A proline at the start of a helix sits in the binding site of this target, an RHIM domain-containing protein from Actinomycetes. Facing it is a helical minibinder of 73 residues. All structures and binding effects here are computed, and only experiment could confirm them.

Target: MPEPILTAVATALATKAATGLYDLVKRKFSGNNKATAELEAATPDNPATVTALAERLDEASRQDPEFGAALRTEFEVHQEARSGGVTNHVGTVAEGAKVVQLRDVQGNISL

Starting binder: SLKEEIREIIEELTTLIELYINLAIQIREAKASGGSPEKLEQLIELKRVTQQLIKITIEELIAVIAEADDNHN

The predicted pose of the binder on its target:
């Protein structure tokens, strides 16, 4: 069974709203027609397509740990963007907090 | 725009809710039919994850609406 984080990635991909995450996976699956088809087929209408994508991501992450790390990073970026930049990682509070606070205050900097 | 940001969040939330409803239906059907325990466990895990994402998305929507309300007055 896939790790919970990869299940969350697959769910986010099925929404089509996580464009940065989607582009990362699409580039990784480039040249693999079956994997690309599984990515494109993931839909809320059929949860089995979402679990199939999660299993594919798990297999790819096990074969390529750097891809797995990139997936987790992009998912965290997506989640942080959803919360409006307010949710901070403990390890980046000193650095990330200033960037997030400037975005919240000025809004226009993020052009 | 703020209006467009709200629209995008609502569209994503709608998709997550659709998935959640389909999962609830499929889990009930799998329990009734005595299907594969492994498949049932996958559906339950996906439902838990989807619920967490719905909660996060609702919180974002509330925060964005609250910001718009403050700026309008």
């Amino acid at each position: 069974m896939p790790e919970p984080i990869l299940t969350a990635v697959a769910t986010a991909l099925a929404t089509k709203a996580a464009t940065g995450l989607y582009d990362l996976v699409k580039r990784k699956f480039s040249g693999n027609n079956k994997a690309t088809a599984e990515l494109e087929a993931a839909t809320p209408d059929n949860p089995a397509t979402v679990t199939a994508l999660a299993e594919r991501l798990d297999e790819a992450s096990r074969q390529d740990p750097e891809f797995g790390a990139a997936l987790r990073t992009e998912f965290e970026v997506h989640q942080e963007a959803r919360s409006g930049g307010v949710t901070n990682h403990v390890g980046t509070v000193a650095e990330g907090a200033k960037v997030v606070q400037l975005r919240d205050v000025q809004g226009n900097i993020s052009l | 725009s703020l209006k467009e940001e709200i629209r995008e969040i609502i569209e994503e939330l709608t998709t997550l809710i659709e998935l959640y409803i389909n999962l609830a239906i499929q889990i009930r059907e799998a329990k009734a039919s005595g299907g594969s325990p492994e498949k049932l466990e996958q559906l339950i895990e996906l439902k838990r994850v989807t619920q967490q994402l719905i909660k996060i998305t609702i919180e974002e929507l509330i925060a964005v609406i609250a910001e718009a309300d403050d700026n309008h007055n």

The binder's first helix lies against target T15, P44 and that proline, P47, while its second runs from target M1 past T7 and T11 to R82. Each candidate mutates the reference, the best binder so far, and is compared with it.

Binder L19, in the first helix, packs against target P44 and P47. Does L19V leave binding better or worse than in the starting design?

Prediction: Worse. No reliable bound arrangement emerges, and the reference stays. Valine is shorter and branches next to the backbone, so it may fit the prolines poorly in this setting.

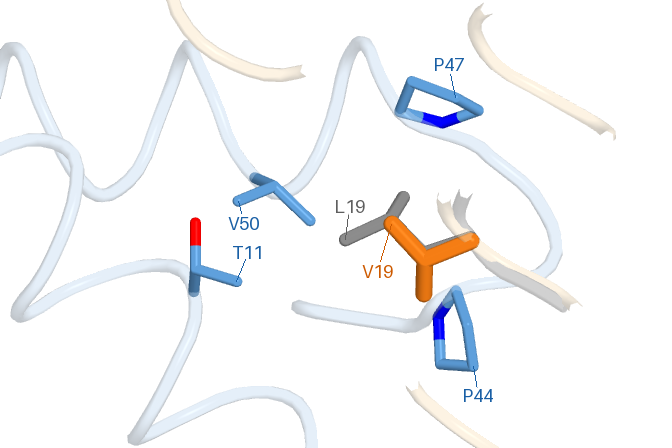
L19V laid onto the reference pose near target P44 and P47, with the old side chain gray, the new one orange and target residues blue. In every panel, a dashed line is a polar contact in that particular model; the text follows the consensus of the predictions, so the two can differ.

Binder E18, also in the first helix, rests on target P44, close to the negative charge of target D45. What does E18I do to binding?

Prediction: It strengthens binding, and this candidate becomes the reference. Isoleucine keeps the P44 contact, and binder Q42 gains one with target T51. The likely benefit is that a nonpolar side chain covers the proline without repelling D45.

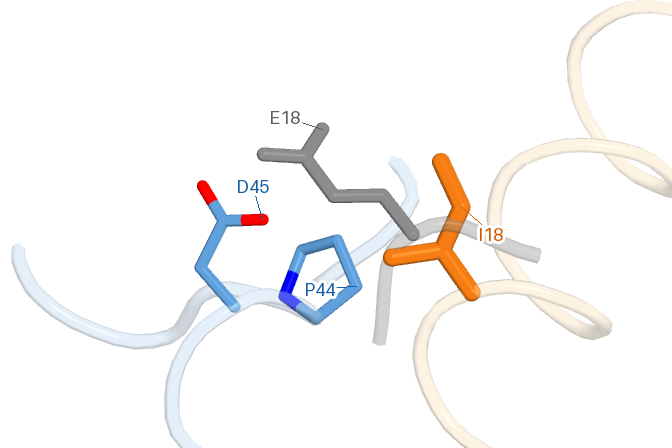
E18I beside target P44 and D45.

Binder L23, further along that helix, lies against target P47. Does L23Q make the binder weaker?

Prediction: Yes, much weaker, so L23 stays. The complex can no longer be modelled with confidence. A proline ring offers a nonpolar surface, which probably suits leucine far better than an amide that needs hydrogen-bond partners.

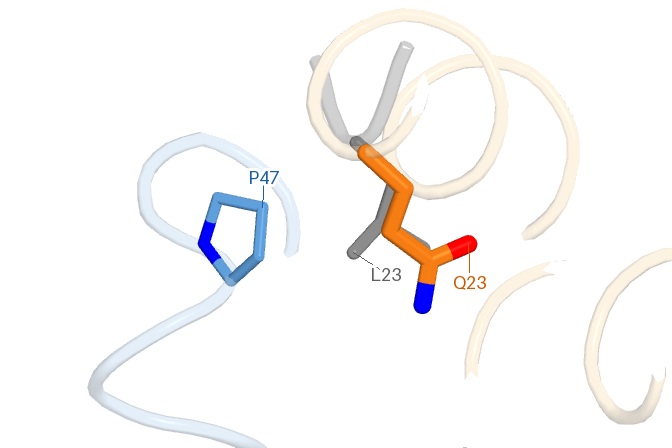
L23Q beside target P47.

In the second helix, binder Q42 touches target T51 and hydrogen-bonds to target E55, while binder E45 rests on target M1. How would you summarise the effect of Q42R/E45Q?

Prediction: Greatly enhanced binding, and both mutations enter the reference. The binder shifts on the target. R42 keeps T51 and forms a salt bridge with E55, while Q45 keeps M1 and hydrogen-bonds to target T7 and the backbone of target P2. Charge pairing and the amide's ability to donate hydrogen bonds may both contribute, but their shares cannot be separated here.

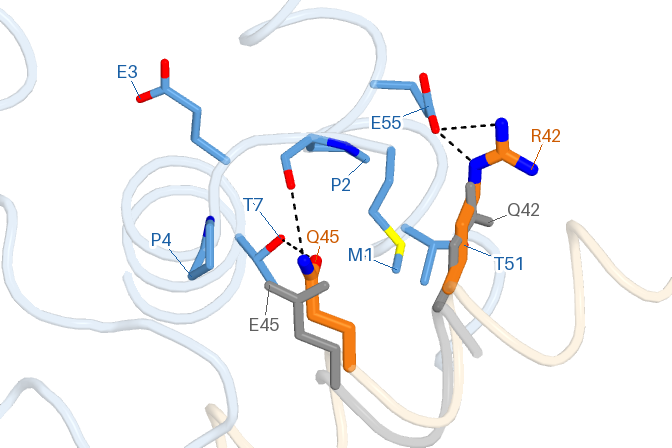
Q42R/E45Q with target M1, P2, T7, T51 and E55.

Binder I9, early in the first helix, leans on target R82. Does I9Y help or hurt?

Prediction: It hurts, and I9 is kept. Tyrosine still touches R82 and adds a hydrogen bond to its backbone, while binder I56 gains contact with target H89. These additions do not explain the decline.

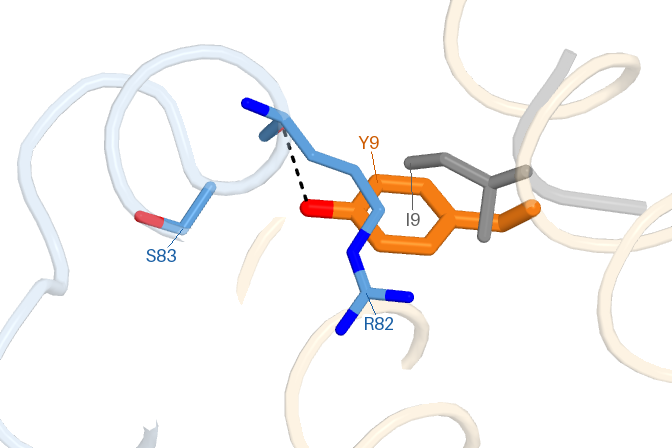
I9Y near target R82 and S83.

Binder L19 still spans target P44 and P47. Is binding better or worse with L19I?

Prediction: Far worse, with no dependable placement of the binder, so the reference holds. Isoleucine matches leucine in size but branches next to the backbone, as valine does. Shape therefore seems to matter, at least with the present neighbours.

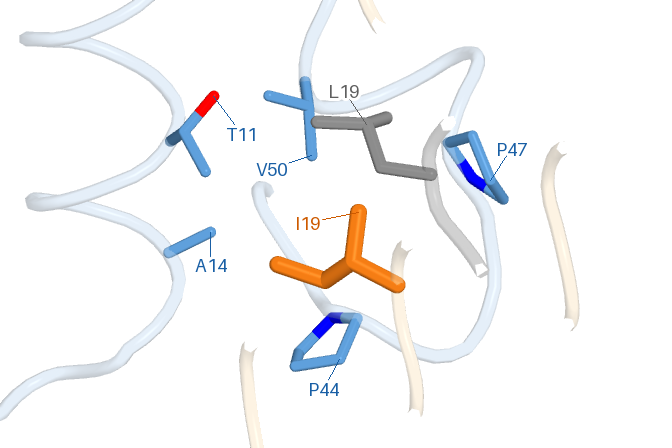
L19I among target T11, P44, P47 and V50.

Binder T15, in the first helix, contacts the target's own T15 and its P44. What effect does T15P have on binding?

Prediction: It strengthens binding, and P15 joins the reference. The binder moves, keeping the contact with target T15 but losing this position's contact with P44. Proline usually disturbs a helix, and a local bend might seat the binder better, though the contacts alone do not account for the gain.

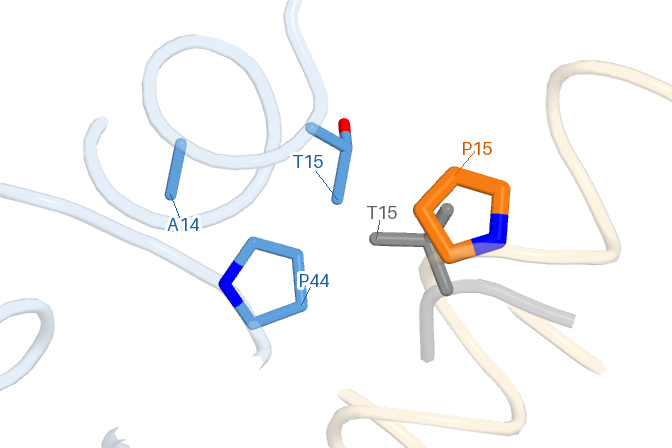
T15P near target A14, T15 and P44.

Binder I18 covers target P44, next to target D45. Does I18K weaken the binder?

Prediction: No, binding is about the same, and I18 remains. Lysine preserves the P44 contact and makes a salt bridge with D45. Since isoleucine and lysine both do well where glutamate did less well, avoiding a negative charge appears more important than supplying a positive one.

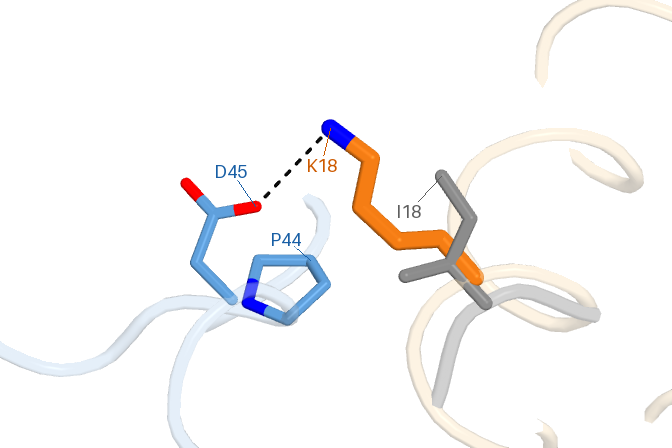
I18K beside target P44 and D45.

Binder Q45 touches target M1 and hydrogen-bonds to target T7 and the P2 backbone. What is the consequence of Q45V?

Prediction: Reduced binding, so Q45 stays. Valine retains only the M1 contact. Its side chain cannot form hydrogen bonds, which suggests that glutamine's polar links help hold the start of the target chain.

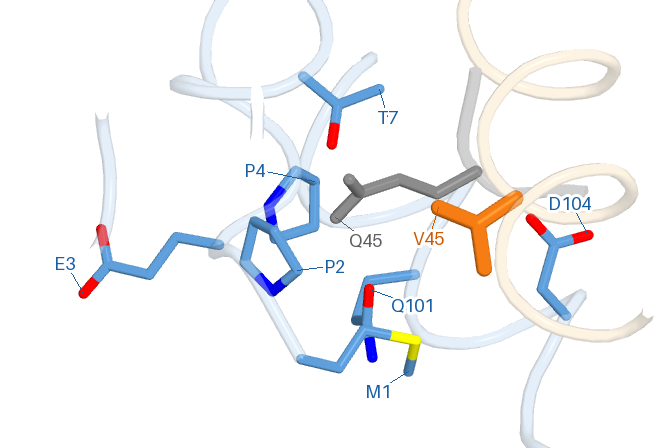
Q45V near target M1, P2 and T7.

Binder Q52, in the second helix, has no consistent partner on the target. Does Q52K help or hurt?

Prediction: Neither, and the reference is unchanged. Lysine finds no lasting partner either, so the added charge probably faces water.

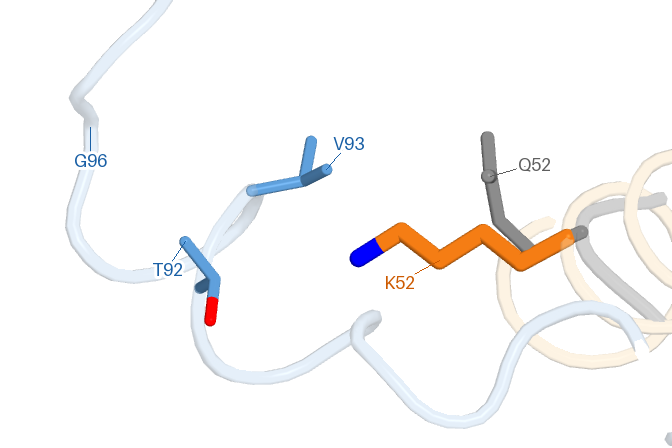
Q52K with target T92, V93 and G96.

Its neighbour, binder L53, packs against target T11 and V93. Does L53M leave binding better or worse?

Prediction: Neither; binding looks about equal, and L53 is retained. Methionine keeps T11 and trades V93 for target A8 and A12, while binder Q26 loses its hydrogen bond to the backbone of target A48. This patch seems to accept either nonpolar side chain.

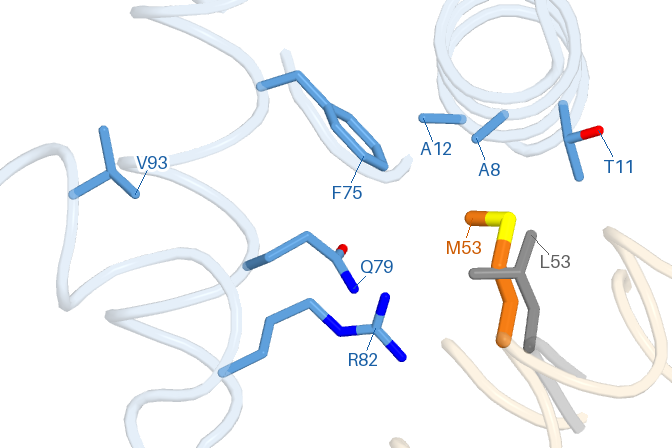
L53M among target A8, T11, A12 and V93.

Binder Q45 still engages target M1, P2 and T7, and binder Q52 has no regular contact. What does Q45I/Q52E do to binding?

Prediction: It weakens binding, and neither mutation is kept. I45 touches only M1, E52 stays unengaged, and binder Q26 loses its bond to target A48. The resemblance to Q45V points to the missing hydrogen bonds at 45, although the new charge at 52 may contribute.

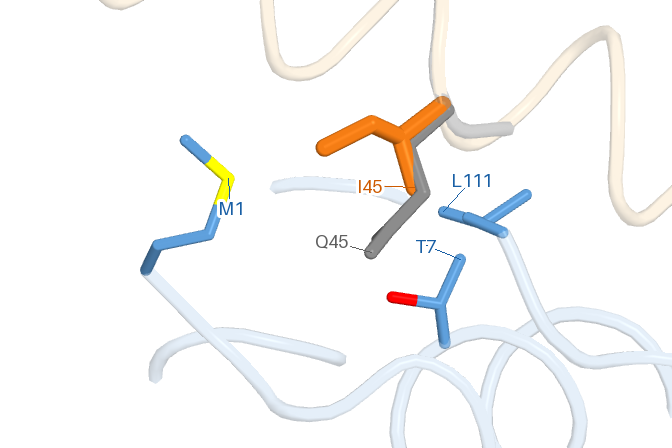
Q45I near target M1, T7 and L111, with the old binder laid onto the new pose.

In the first helix, binder Q26 touches target P47 and hydrogen-bonds to target N46 and the A48 backbone. In the second, binder I56 rests on target H89 and T92. Does Q26G/I56N make a weaker binder?

Prediction: No, binding is essentially unchanged, and the reference stands. G26 has no lasting contact, N56 only grazes target R82 and T92, and binder L16 picks up target T15. The lost contacts may be peripheral, or offset by the new one.

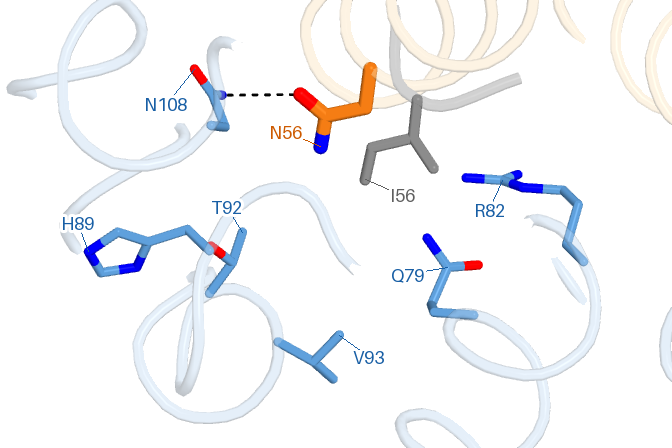
I56N near target R82, H89 and T92.

Binder L46, in the second helix, nestles among target T7, P47, V50 and T51. How would you sum up the effect of L46G?

Prediction: Sharply reduced binding, so L46 stays. No convincing complex is found. Glycine removes a side chain that bridges two target helices, probably leaving a cavity, and it may also loosen the binder's own helix.

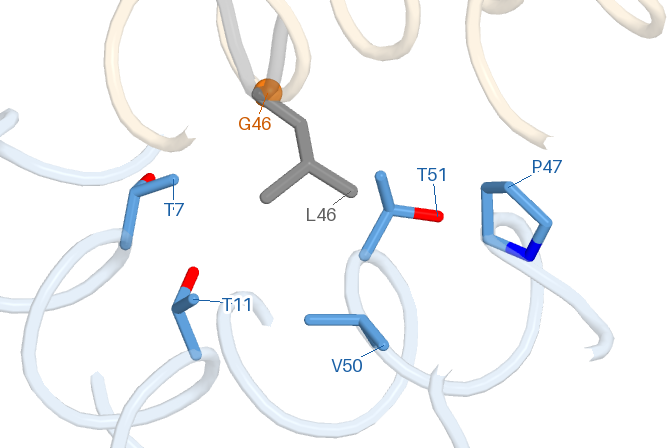
L46G laid onto the reference pose among target T7, P47, V50 and T51.

Binder T57, later in that helix, hydrogen-bonds to target R82. Does T57A help or hurt?

Prediction: Neither, and T57 remains. Alanine makes no steady contact, while binder P15 gains target P44 and binder E60 gains target H89. The hydrogen bond seems dispensable, perhaps because water can replace it.

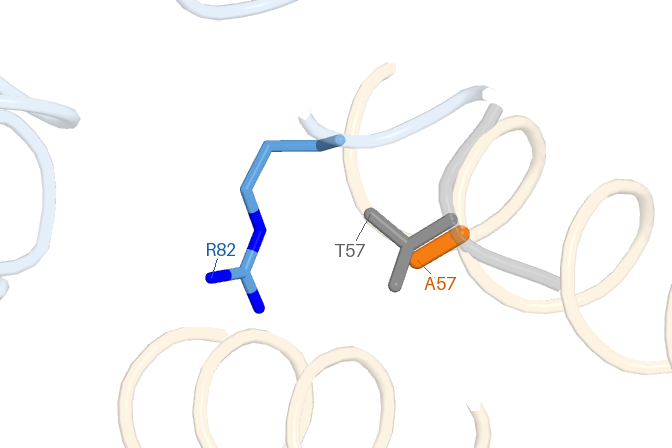
T57A beside target R82.

A turn further on, binder E60 touches target R82 and S83 and forms a salt bridge with R82. Is binding better or worse with E60R?

Prediction: Neither; it looks about equal, and E60 is kept. R60 packs against R82 and hydrogen-bonds to its backbone despite their like charges. That bond may compensate, or the original salt bridge may be worth little.

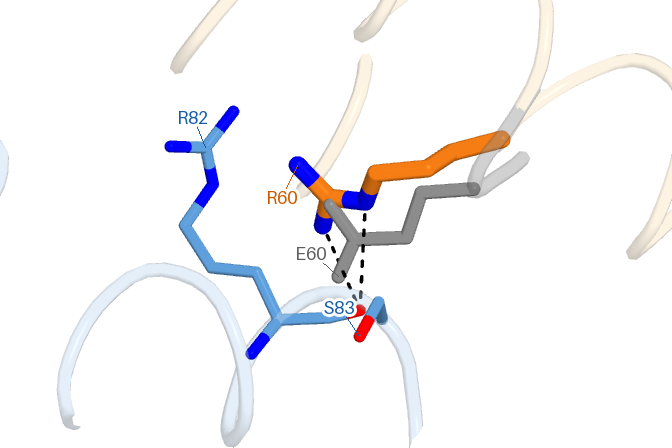
E60R beside target R82 and S83.

Binder E41, early in the second helix, rests against target M1. What does E41D do to binding?

Prediction: Nothing notable; binding holds steady, and the reference keeps E41. The shorter aspartate only brushes M1, suggesting that little depends on this contact.

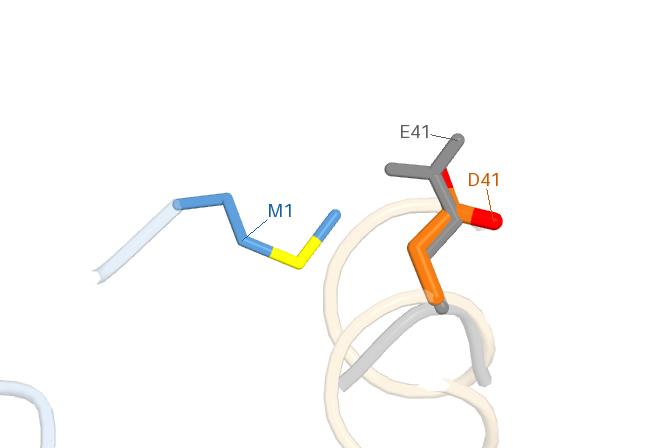
E41D beside target M1.

In the first helix, binder E12 packs on target R82 and forms a salt bridge with it, while binder L19 covers target P44 and P47. Does E12Y/L19R weaken the binder?

Prediction: Yes, greatly, and both mutations are dropped. The binder has no trustworthy position on the target. Arginine brings a charge to a nonpolar patch and tyrosine gives up a charge pair, so either or both could be responsible.

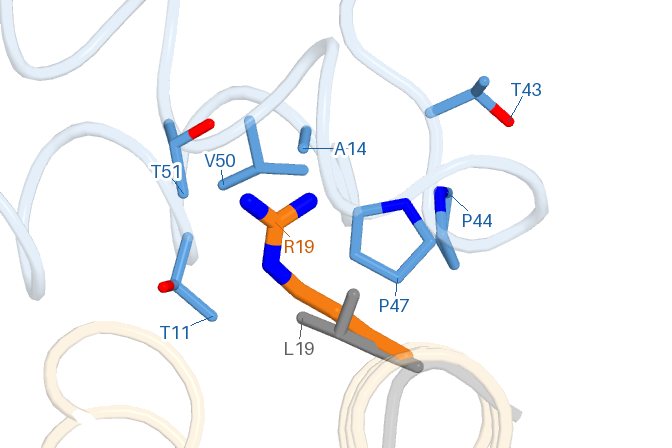
L19R laid onto the reference pose near target T11, P44, P47 and V50.

Binder P15 touches target T15, and binder L19 lies across target P44 and P47. What is the binding consequence of P15Q/L19I?

Prediction: Essentially unaltered binding, so the reference stays. Q15 keeps target T15, and I19 touches only P44. Binder L43 loses target P47, but binder I9 gains target R82, binder L16 gains target T15, and binder E12 hydrogen-bonds to target H78. L19I fared far worse when binder residue 15 was threonine, so its cost apparently depends on its neighbour and on how the helix settles.

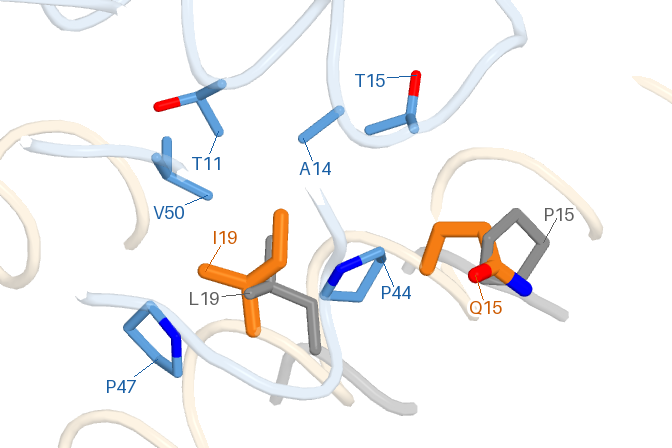
P15Q/L19I near target T15, P44 and P47.

The best design overall carries T15P/E18I/Q42R/E45Q. It is predicted to bind far better than the starting binder, with a confidently modelled interface.

Final binder: SLKEEIREIIEELTPLIILYINLAIQIREAKASGGSPEKLERLIQLKRVTQQLIKITIEELIAVIAEADDNHN

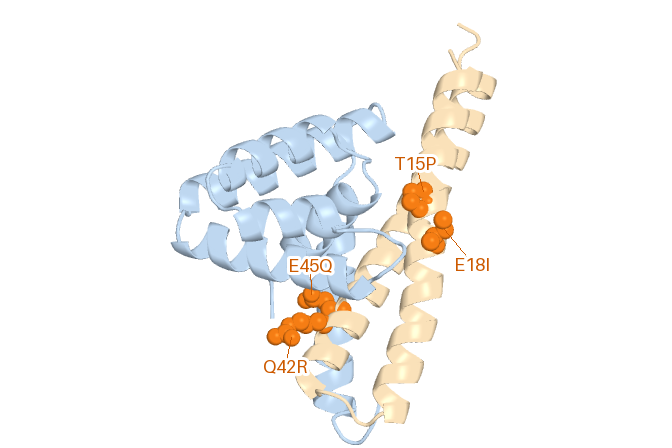
The final complex, with the target pale blue, the binder pale orange and the side chains that differ from the start as orange spheres.

The predictions favor a nonpolar core around target P47, built from binder L19, L23 and L46. They disfavor a polar amide at 23 and an emptied position 46. Leucine is the safest choice at 19, where isoleucine is tolerated only alongside Q15. Proline at binder 15 does better than threonine, for uncertain reasons, and binder 18 should cover target P44 with isoleucine or lysine, avoiding a negative charge near target D45.

Around that core, the predictions favor binder R42 against target E55 together with binder Q45, whose hydrogen bonds to target P2 and T7 valine and isoleucine cannot supply. Binder 53 accepts leucine or methionine, and binder 9 prefers isoleucine to tyrosine. Binder 26, 41, 52, 56, 57 and 60 look more forgiving, and an added polar contact does not by itself bring stronger predicted binding.